# A nanobody against a Pseudomonas secretion protein

How do you grip a surface that is both greasy and charged? Leucine asks to be shielded from water, while arginine gives up water more readily when offered a polar partner. Both lie side by side on our target, a type II and III secretion system protein from Pseudomonas, and our binder is a nanobody. Every structure and binding outcome here is computed, not measured.

Target sequence, possibly a single domain: MRWKIALLLLASASAASVQAADLKFSSAVDFTKMEVLLKDDQGANPDLVHLSVALAPAATERARAISLEALGQPLNLSINGQHISTGTVRSELGGELRITMSRSVAKRLLPTLID

Starting nanobody: QVQLVESGGGLVQAGGSLTLSCVASGRTISTYNMGWFRQAPGKEREFVAAISRSSGSANYADSVKGRFTISRDDAKNTVYLQMNSLKPEETAVYYCAAGRPSLFADSEYDYDYWGQGTQVTVSS

Predicted complex (target, then binder):
């Protein structure tokens, strides 16, 4: 890290890339319950898919710790090796979580949930 | 099914304060993240504040940090938004929302239940 690190960290060139936290789940280990809402024509955005999960105890604690540390900061969410979304963490996670994704992401993810 | 009713809106001078309330019925709010959004005429609905069910932690849009405070009283099934140092650009319809816990609870798509809104008008 050079003398420009403070300025570089304030510069926008790569502000989120290295510093974004990662939250990674394996559905076989980390999810104890899964529900998918595939279509809601009365929803605000019908192109979105919603996955609702209950987390195993160890995954709950991991999600809580990571979300608390990343509060107000960008975080990358992955499931089964698939990038789901990146966003700003607005709340601490508990043992239940709804995950919103695009249809293209869902097409890649959903087959892996039932393997 | 959760019904949400906002109140406390009205006309206020710039620099003034208002407290919004959101009363829920049908179910307790103790299992929901609660949020406030606003929509000015001709603009998209935007995030204002959220408060977590699990820790009660609050988070705010950058434009309102330090001036607005979200709180919840689960015994009264009510969520509040204290708005201080109001600016004319904060004139909008303010909506209360409830949703299942979500990592990125600043999107309207993370909320399942919405109130009808309360008008806040900030005059210069």
């Amino acid at each position: 890290m050079r003398w420009k690190i403070a300025l570089l960290l304030l510069a926008s060139a790569s502000a989120a890339s290295v510093q974004a936290a990662d939250l990674k789940f394996s559905s076989a280990v980390d999810f104890t319950k899964m529900e998918v809402l595939l279509k809601d024509d009365q929803g605000a955005n019908p192109d979105l898919v919603h996955l609702s999960v209950a987390l195993a105890p160890a995954a709950t604690e991991r999600a809580r710790a990571i979300s608390l540390e990343a509060l107000g900061q960008p975080l990358n969410l992955s499931i089964n090796g698939q990038h789901i979304s990146t966003g700003t963490v607005r709340s601490e996670l508990g043992g239940e979580l709804r995950i919103t994704m695009s249809r293209s992401v869902a097409k890649r993810l959903l087959p892996t949930l039932i393997d | 099914q959760v019904q949400l009713v906002e109140s406390g809106g009205g006309l206020v001078q710039a620099g003034g304060s208002l407290t919004l309330s959101c009363v829920a019925s049908g179910r307790t709010i103790s299992t929901y993240n609660m949020g406030w959004f606003r929509q000015a005429p001709g603009k998209e609905r935007e995030f204002v504040a959220a408060i977590s069910r699990s820790s009660g932690s609050a988070n705010y849009a950058d434009s309102v940090k330090g001036r607005f405070t979200i709180s919840r009283d689960d015994a009264k099934n009510t969520v509040y938004l204290q708005m201080n140092s109001l600016k004319p650009e904060e004139t909008a319809v303010y909506y209360c929302a409830a949703g299942r816990p979500s990592l990125f609870a600043d999107s309207e798509y993370d909320y399942d239940y919405w109130g009808q809104g309360t008008q806040v008008t900030v005059s210069s």

Numbering is sequential along each chain, with no antibody scheme. At the start, the binder's framework, CDR2 and CDR3 meet at target R90, in a loop. CDR3 also lies across several target strands, reaching L75, residues S85 to T88, and R98. Each design is built on the best so far, the incumbent, and replaces it only by improving on it.

## 1. S102P

Problem: Is S102P, in CDR3, positive, negative or null for predicted affinity?

Solution: Negative, most likely. The backbone of binder S102 hydrogen-bonds to target S91, but with proline no reliable complex emerges. Proline restricts the backbone and lacks an amide hydrogen, either of which could disturb the loop.

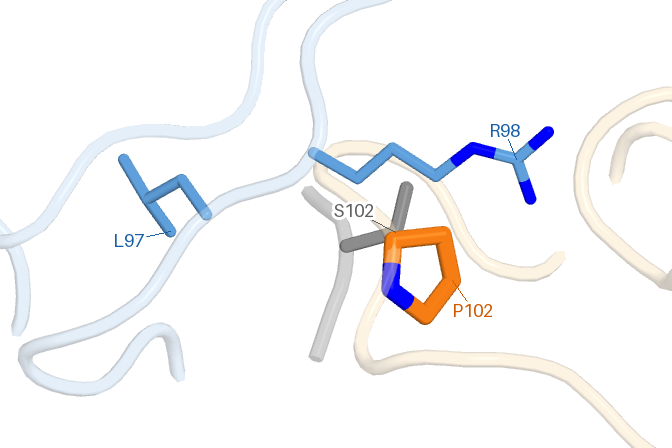
S102P near target L97 and R98, with the old side chain gray, the new one orange and target residues blue. These views use one predicted model apiece and draw its polar contacts as dashes; a bond that most other predictions lack is treated as absent in the text.

## 2. N59S

Problem: How does N59S, in CDR2, compare with the incumbent in predicted affinity?

Solution: It far outperforms it and becomes the incumbent. Serine, like asparagine, touches and hydrogen-bonds to target R90. Elsewhere, binder S57, R100 and L103 gain hydrogen bonds to target E92, S52 and S91, respectively, while binder L103 leaves target L75 and binder D110 releases target T100. Perhaps the shorter side chain lets the interface settle differently.

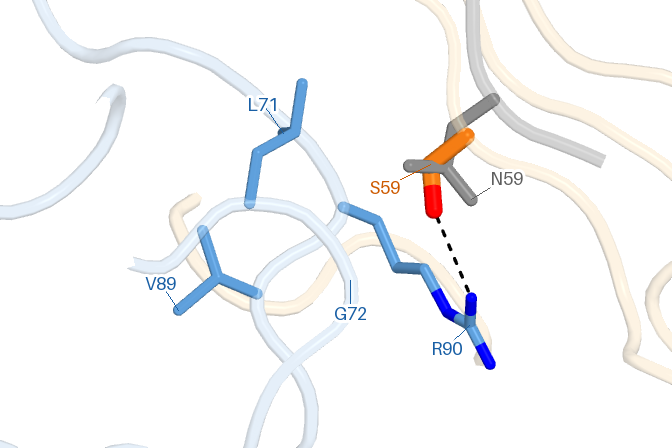
N59S with target L71, G72, V89 and R90.

## 3. L103V

Problem: Is L103V, in CDR3, tolerated without loss of predicted affinity?

Solution: No, the model loses affinity. The leucine rests against target V89 and L93, and its backbone bonds to those of R90 and S91. Valine trades all this for contact with target L77, and binder S57 loses its bond to target E92. The trade apparently does not pay.

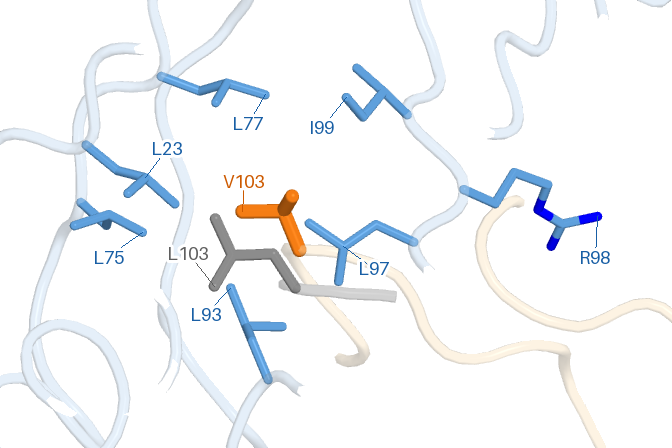
L103V among target L75, L77, L93 and neighbors.

## 4. A50M and D110E

Problem: How would you rate A50M in CDR2 together with D110E in CDR3 for predicted affinity?

Solution: Probably positive, and both are carried forward. Methionine lies against target R90, which alanine only grazed. Glutamate keeps the backbone hydrogen bond to target R98, and its extra reach adds a salt bridge there and a hydrogen bond to target T100. Binder L103 shifts from target V89 to L75 and L77, while hydrogen bonds to target S91 and E92 disappear. This design cannot divide the credit between the substitutions.

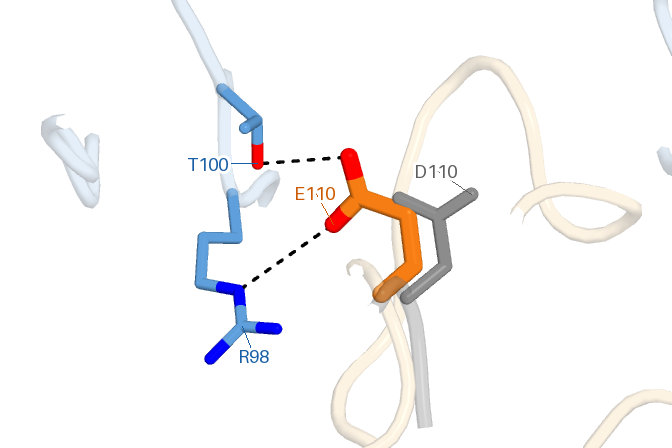
D110E with target R98 and T100.

## 5. S52I and S102T

Problem: How does a design with S52I in CDR2 and S102T in CDR3 compare in modelled affinity?

Solution: It falls far short. Binder S52 only brushes target S91, and binder S102 brushes target L93, L97 and R98. With larger, β-branched replacements, the complex cannot be placed with confidence. Crowding is plausible, but either substitution could be responsible.

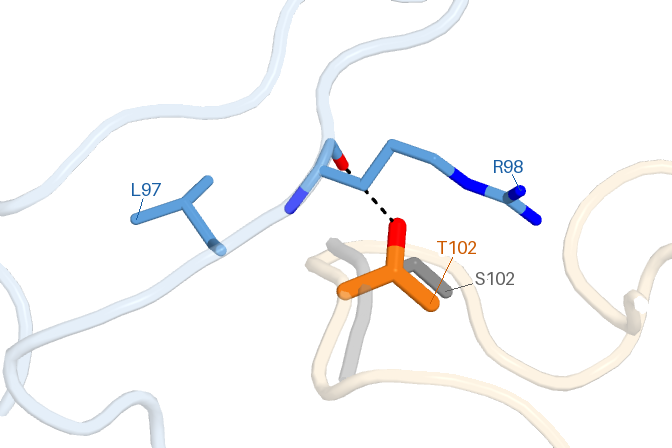
S102T near target L97 and R98.

## 6. S59D

Problem: Does predicted affinity survive S59D in CDR2?

Solution: No, it drops sharply. Aspartate stays against target R90 and replaces serine's hydrogen bond with a salt bridge. However, binder K65 now sits near that arginine, positive beside positive, and binder Y109 loses its backbone bond to target R98. These changes, with the cost of stripping water from a carboxylate, may outweigh the new bridge.

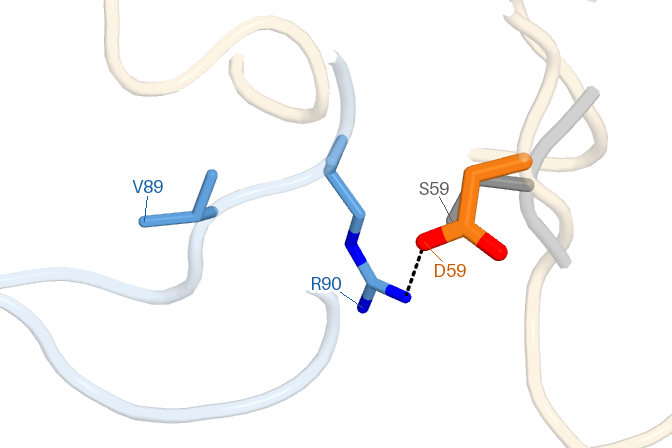
S59D with target V89 and R90.

## 7. S59N

Problem: Would you call S59N positive, negative or null for predicted affinity?

Solution: Negative, in all likelihood. The original CDR2 asparagine touches and hydrogen-bonds to target R90 just as serine does, so the contacts do not explain the difference. The preference for serine does agree with design 2.

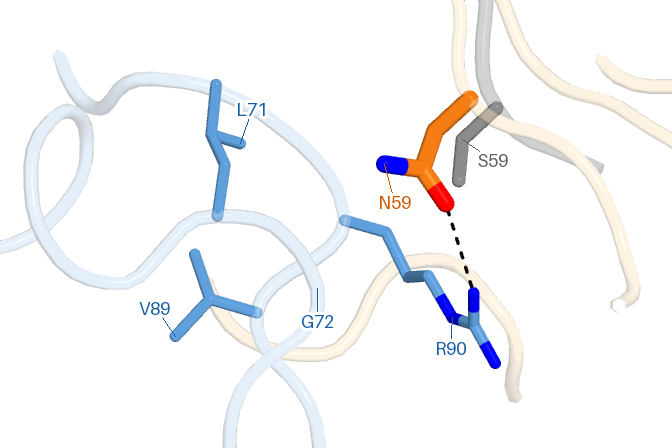
S59N with target L71, G72, V89 and R90.

## 8. L103S

Problem: Where does L103S, in CDR3, stand against the incumbent in computed affinity?

Solution: It matches it closely, so leucine stays. Serine gives up hydrophobic contact with target L75, L77 and L93 but forms a backbone-to-backbone hydrogen bond with target R98. The effects may cancel, which suggests that leucine's bulk is dispensable.

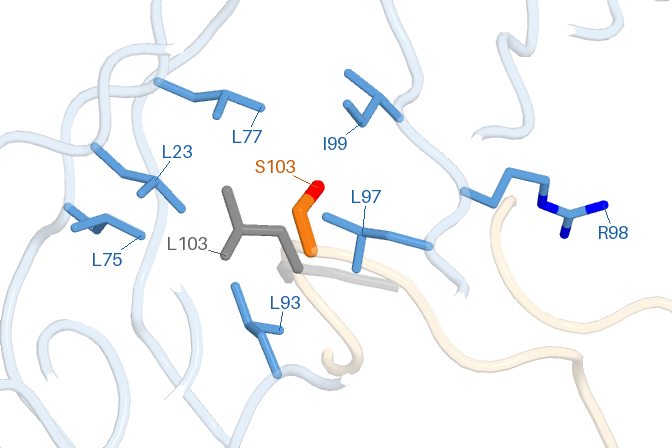
L103S among target L75, L77, L93, R98 and neighbors.

## 9. S59A

Problem: Is S59A, in CDR2, tolerated without a predicted loss?

Solution: No, affinity is expected to fall. Alanine still touches target R90 but has no hydroxyl to bond with it, and binder M50 loses contact with that arginine too. Small size alone seems insufficient.

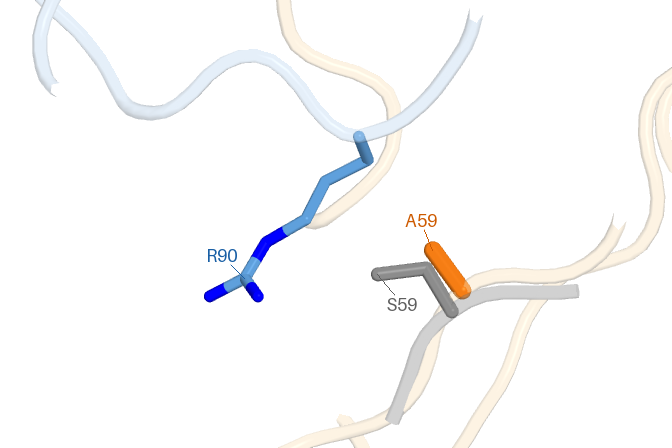
S59A with target R90.

## 10. S102V

Problem: How do you rate S102V, in CDR3, for predicted affinity?

Solution: Strongly negative, most likely. Valine skims target L93, L97 and R98 just as serine does, so the contacts offer no explanation. The loop's own shape may depend on serine's small size or its hydroxyl.

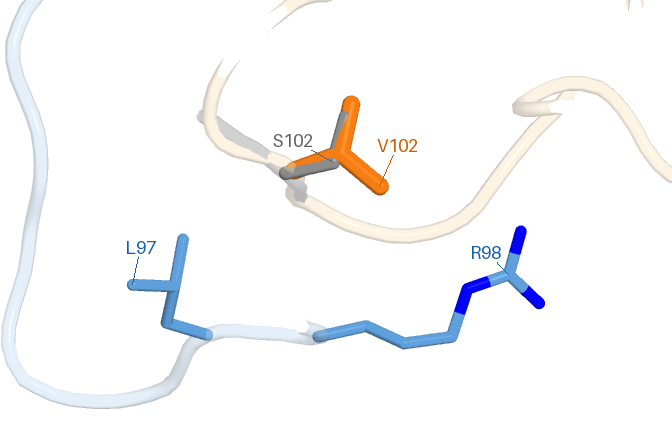
S102V near target L97 and R98.

## 11. D106L

Problem: How does D106L, in CDR3, measure up in predicted affinity?

Solution: It lands far below the incumbent. The aspartate lies against target R90 and forms a salt bridge with it, whereas leucine yields no trustworthy complex. Leucine is similar in shape but cannot answer the charge, so the bridge is probably an anchor.

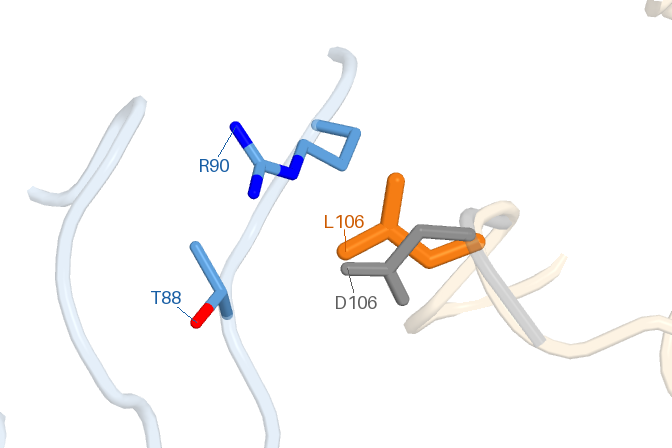
D106L near target T88 and R90.

## 12. S102L

Problem: Can CDR3 take S102L without losing modelled affinity?

Solution: No, the predicted loss is large. Serine's glancing contact with target L93, L97 and R98 gives way to an uncertain binding arrangement. Leucine is not β-branched, so branching alone cannot explain this position. Every replacement tried is bulkier than serine, which suggests limited room.

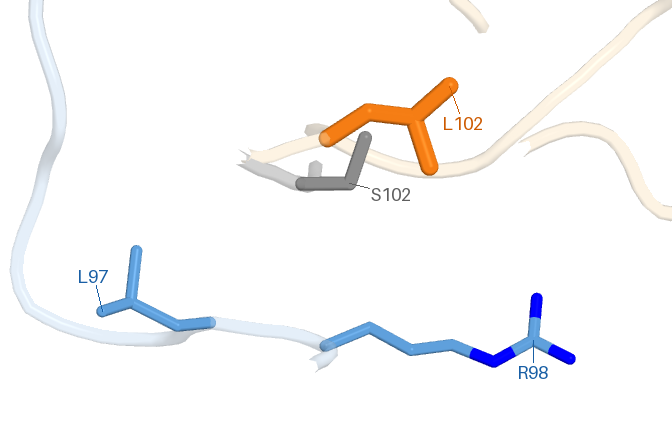
S102L near target L97 and R98.

## 13. D112Y

Problem: Is D112Y, in CDR3, positive, negative or null for expected affinity?

Solution: Very negative, most likely. Tyrosine touches and hydrogen-bonds to target R98, but aspartate's salt bridge is gone. Binder Y109 and E110 also lose their backbone bonds to that arginine, and E110 loses its bridge. The neutral ring appears to disrupt a whole polar network.

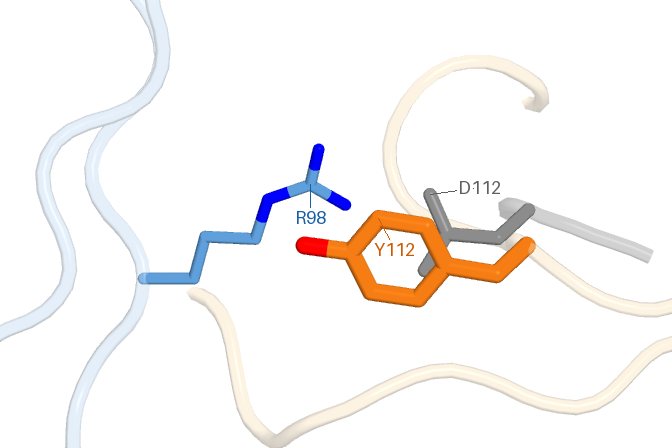
D112Y with target R98.

## 14. Y111L

Problem: How does Y111L, in CDR3, compare with the incumbent in predicted affinity?

Solution: It falls short. Both side chains hardly reach target R98. Yet binder Y109 loses its backbone bond to that arginine, binder E110 loses its salt bridge, and binder L103 leaves target L77. New hydrogen bonds to target S91 and E92 do not compensate. The tyrosine may brace CDR3 so that its neighbors can make contact.

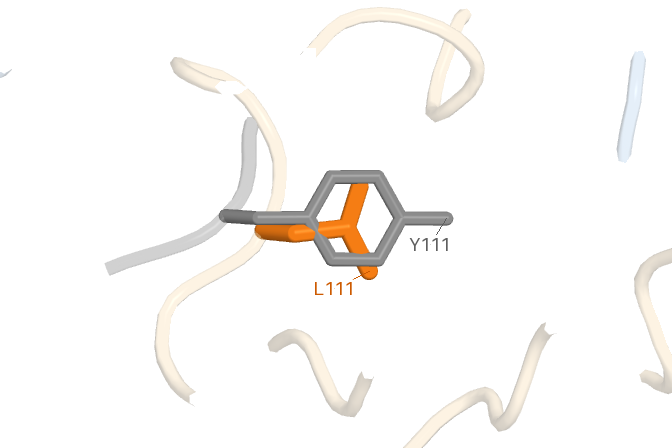
Close-up of Y111L, with no target residue near enough to draw.

## 15. L103V

Problem: Is L103V tolerated in the model, now that the binder carries M50 and E110?

Solution: Yes, and predicted affinity even improves, making this the incumbent. Valine keeps target L77, lets go of L75 and L93, and binder F104 now reaches L77 too. In design 3, the same substitution cost backbone bonds to target R90 and S91, which this leucine no longer makes. A substitution's value apparently depends on how the loop already sits.

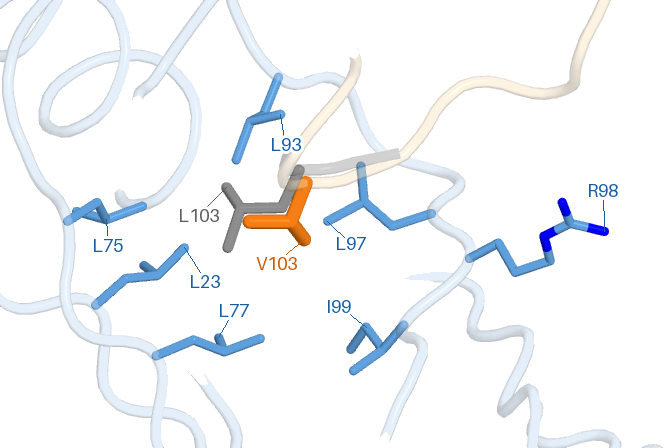
L103V among target L75, L77, L93 and neighbors.

## 16. F104L

Problem: What rating does F104L, in CDR3, earn for predicted affinity?

Solution: Negative, most likely. Phenylalanine covers target L75, L77 and the strand from S85 to T88, while leucine merely grazes S85 to G87. Binder S102 and V103 gain contacts with target R98, but not enough to compensate. A broad ring probably suits this surface, where glycine leaves the backbone exposed.

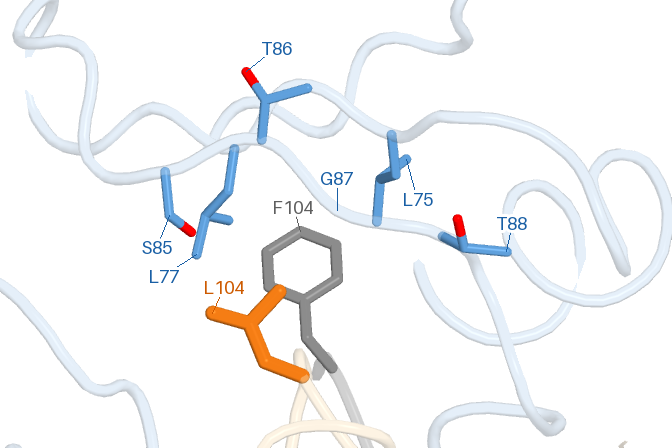
F104L with target L75, L77 and S85 to T88.

## 17. M50A

Problem: How does M50A, in CDR2, fare against the incumbent in computed affinity?

Solution: It falls far behind. Methionine rests against target R90 and S91, while alanine makes no lasting contact. Binder S59, F104 and Y109 also lose interactions with target R90, L77 and R98, respectively. This reversal isolates methionine, which seems to support the wider interface, though it leaves the contribution of E110 open.

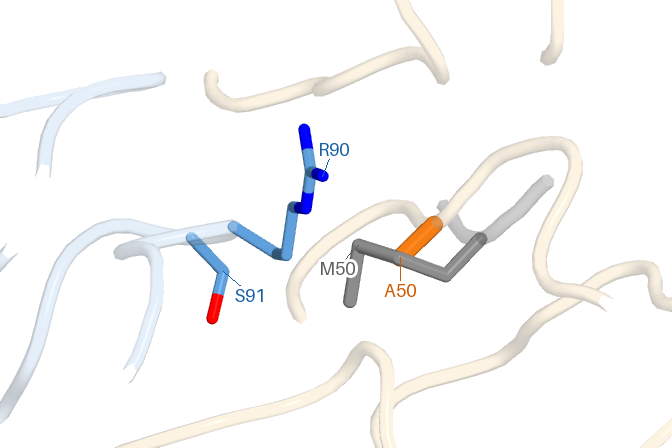
M50A with target R90 and S91.

## 18. R100P

Problem: Is R100P, in CDR3, tolerated without loss of predicted affinity?

Solution: Yes, the prediction improves, and proline joins the incumbent. The binder's arginine only brushes target S52, whereas proline sits against target R98. It may also stiffen the loop, and it removes a positive charge near that target arginine.

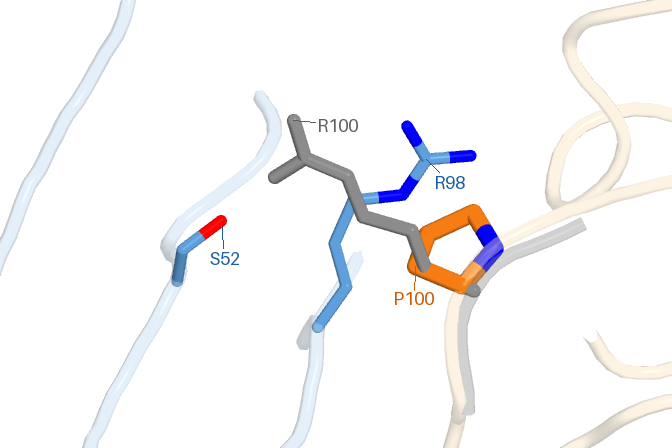
R100P with target S52 and R98.

## 19. P100R and D112N

Problem: Are P100R and D112N, both in CDR3, jointly positive, negative or null for predicted affinity?

Solution: Negative, most likely. Proline's contact with target R98 vanishes, and asparagine offers that arginine a hydrogen bond in place of a salt bridge. Binder S102 and V103 gain contacts with R98, but Y109 and E110 lose their backbone bonds to it, and F104 leaves target T88. Restoring arginine undoes the previous gain, so we cannot judge D112N separately.

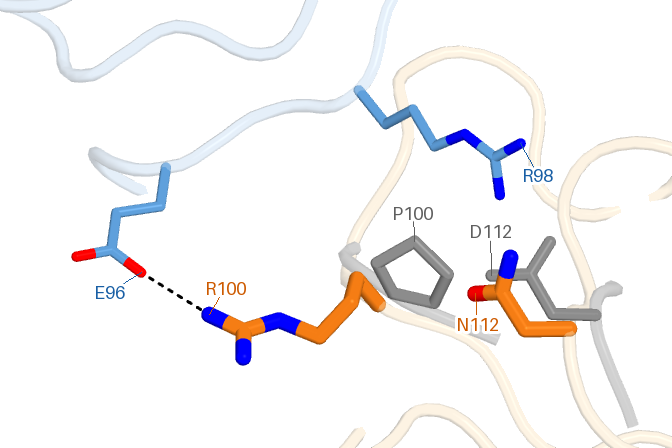
P100R and D112N with target E96 and R98.

## What this target wants

Design 18 is the best overall, carrying A50M, N59S, R100P, L103V and D110E. Its interface is modelled with confidence, and it is predicted to bind far better than the starting nanobody.

Final sequence: QVQLVESGGGLVQAGGSLTLSCVASGRTISTYNMGWFRQAPGKEREFVAMISRSSGSASYADSVKGRFTISRDDAKNTVYLQMNSLKPEETAVYYCAAGPPSVFADSEYEYDYWGQGTQVTVSS

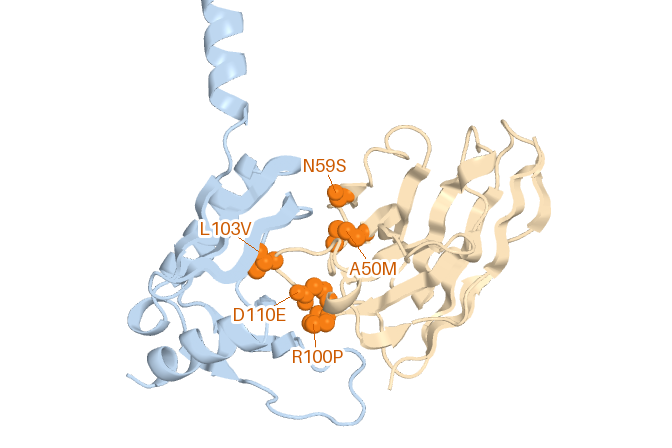
The final complex, with the target pale blue, the binder pale orange and side chains that differ from the start as orange spheres.

Around target R90, the predictions favor a long hydrophobic methionine at binder position 50, a small hydroxyl at 59 and an acid at 106, alongside framework F47 and the backbone of Y60. Around target R98, they favor proline at 100 and aspartate at 112, accompanied by glutamate at 110 and backbone bonds from P101, Y109 and E110. Over target L75, L77 and S85 to T88, they favor an aromatic ring at binder 104, with a compact valine at 103 once M50 and E110 are present.

The predictions argue against enlarging binder S102 or shrinking Y111, although both hardly touch the target. They also discourage swapping the acids at 106 and 112 for bulky neutral residues, or adding an acid at 59 simply because an arginine is nearby.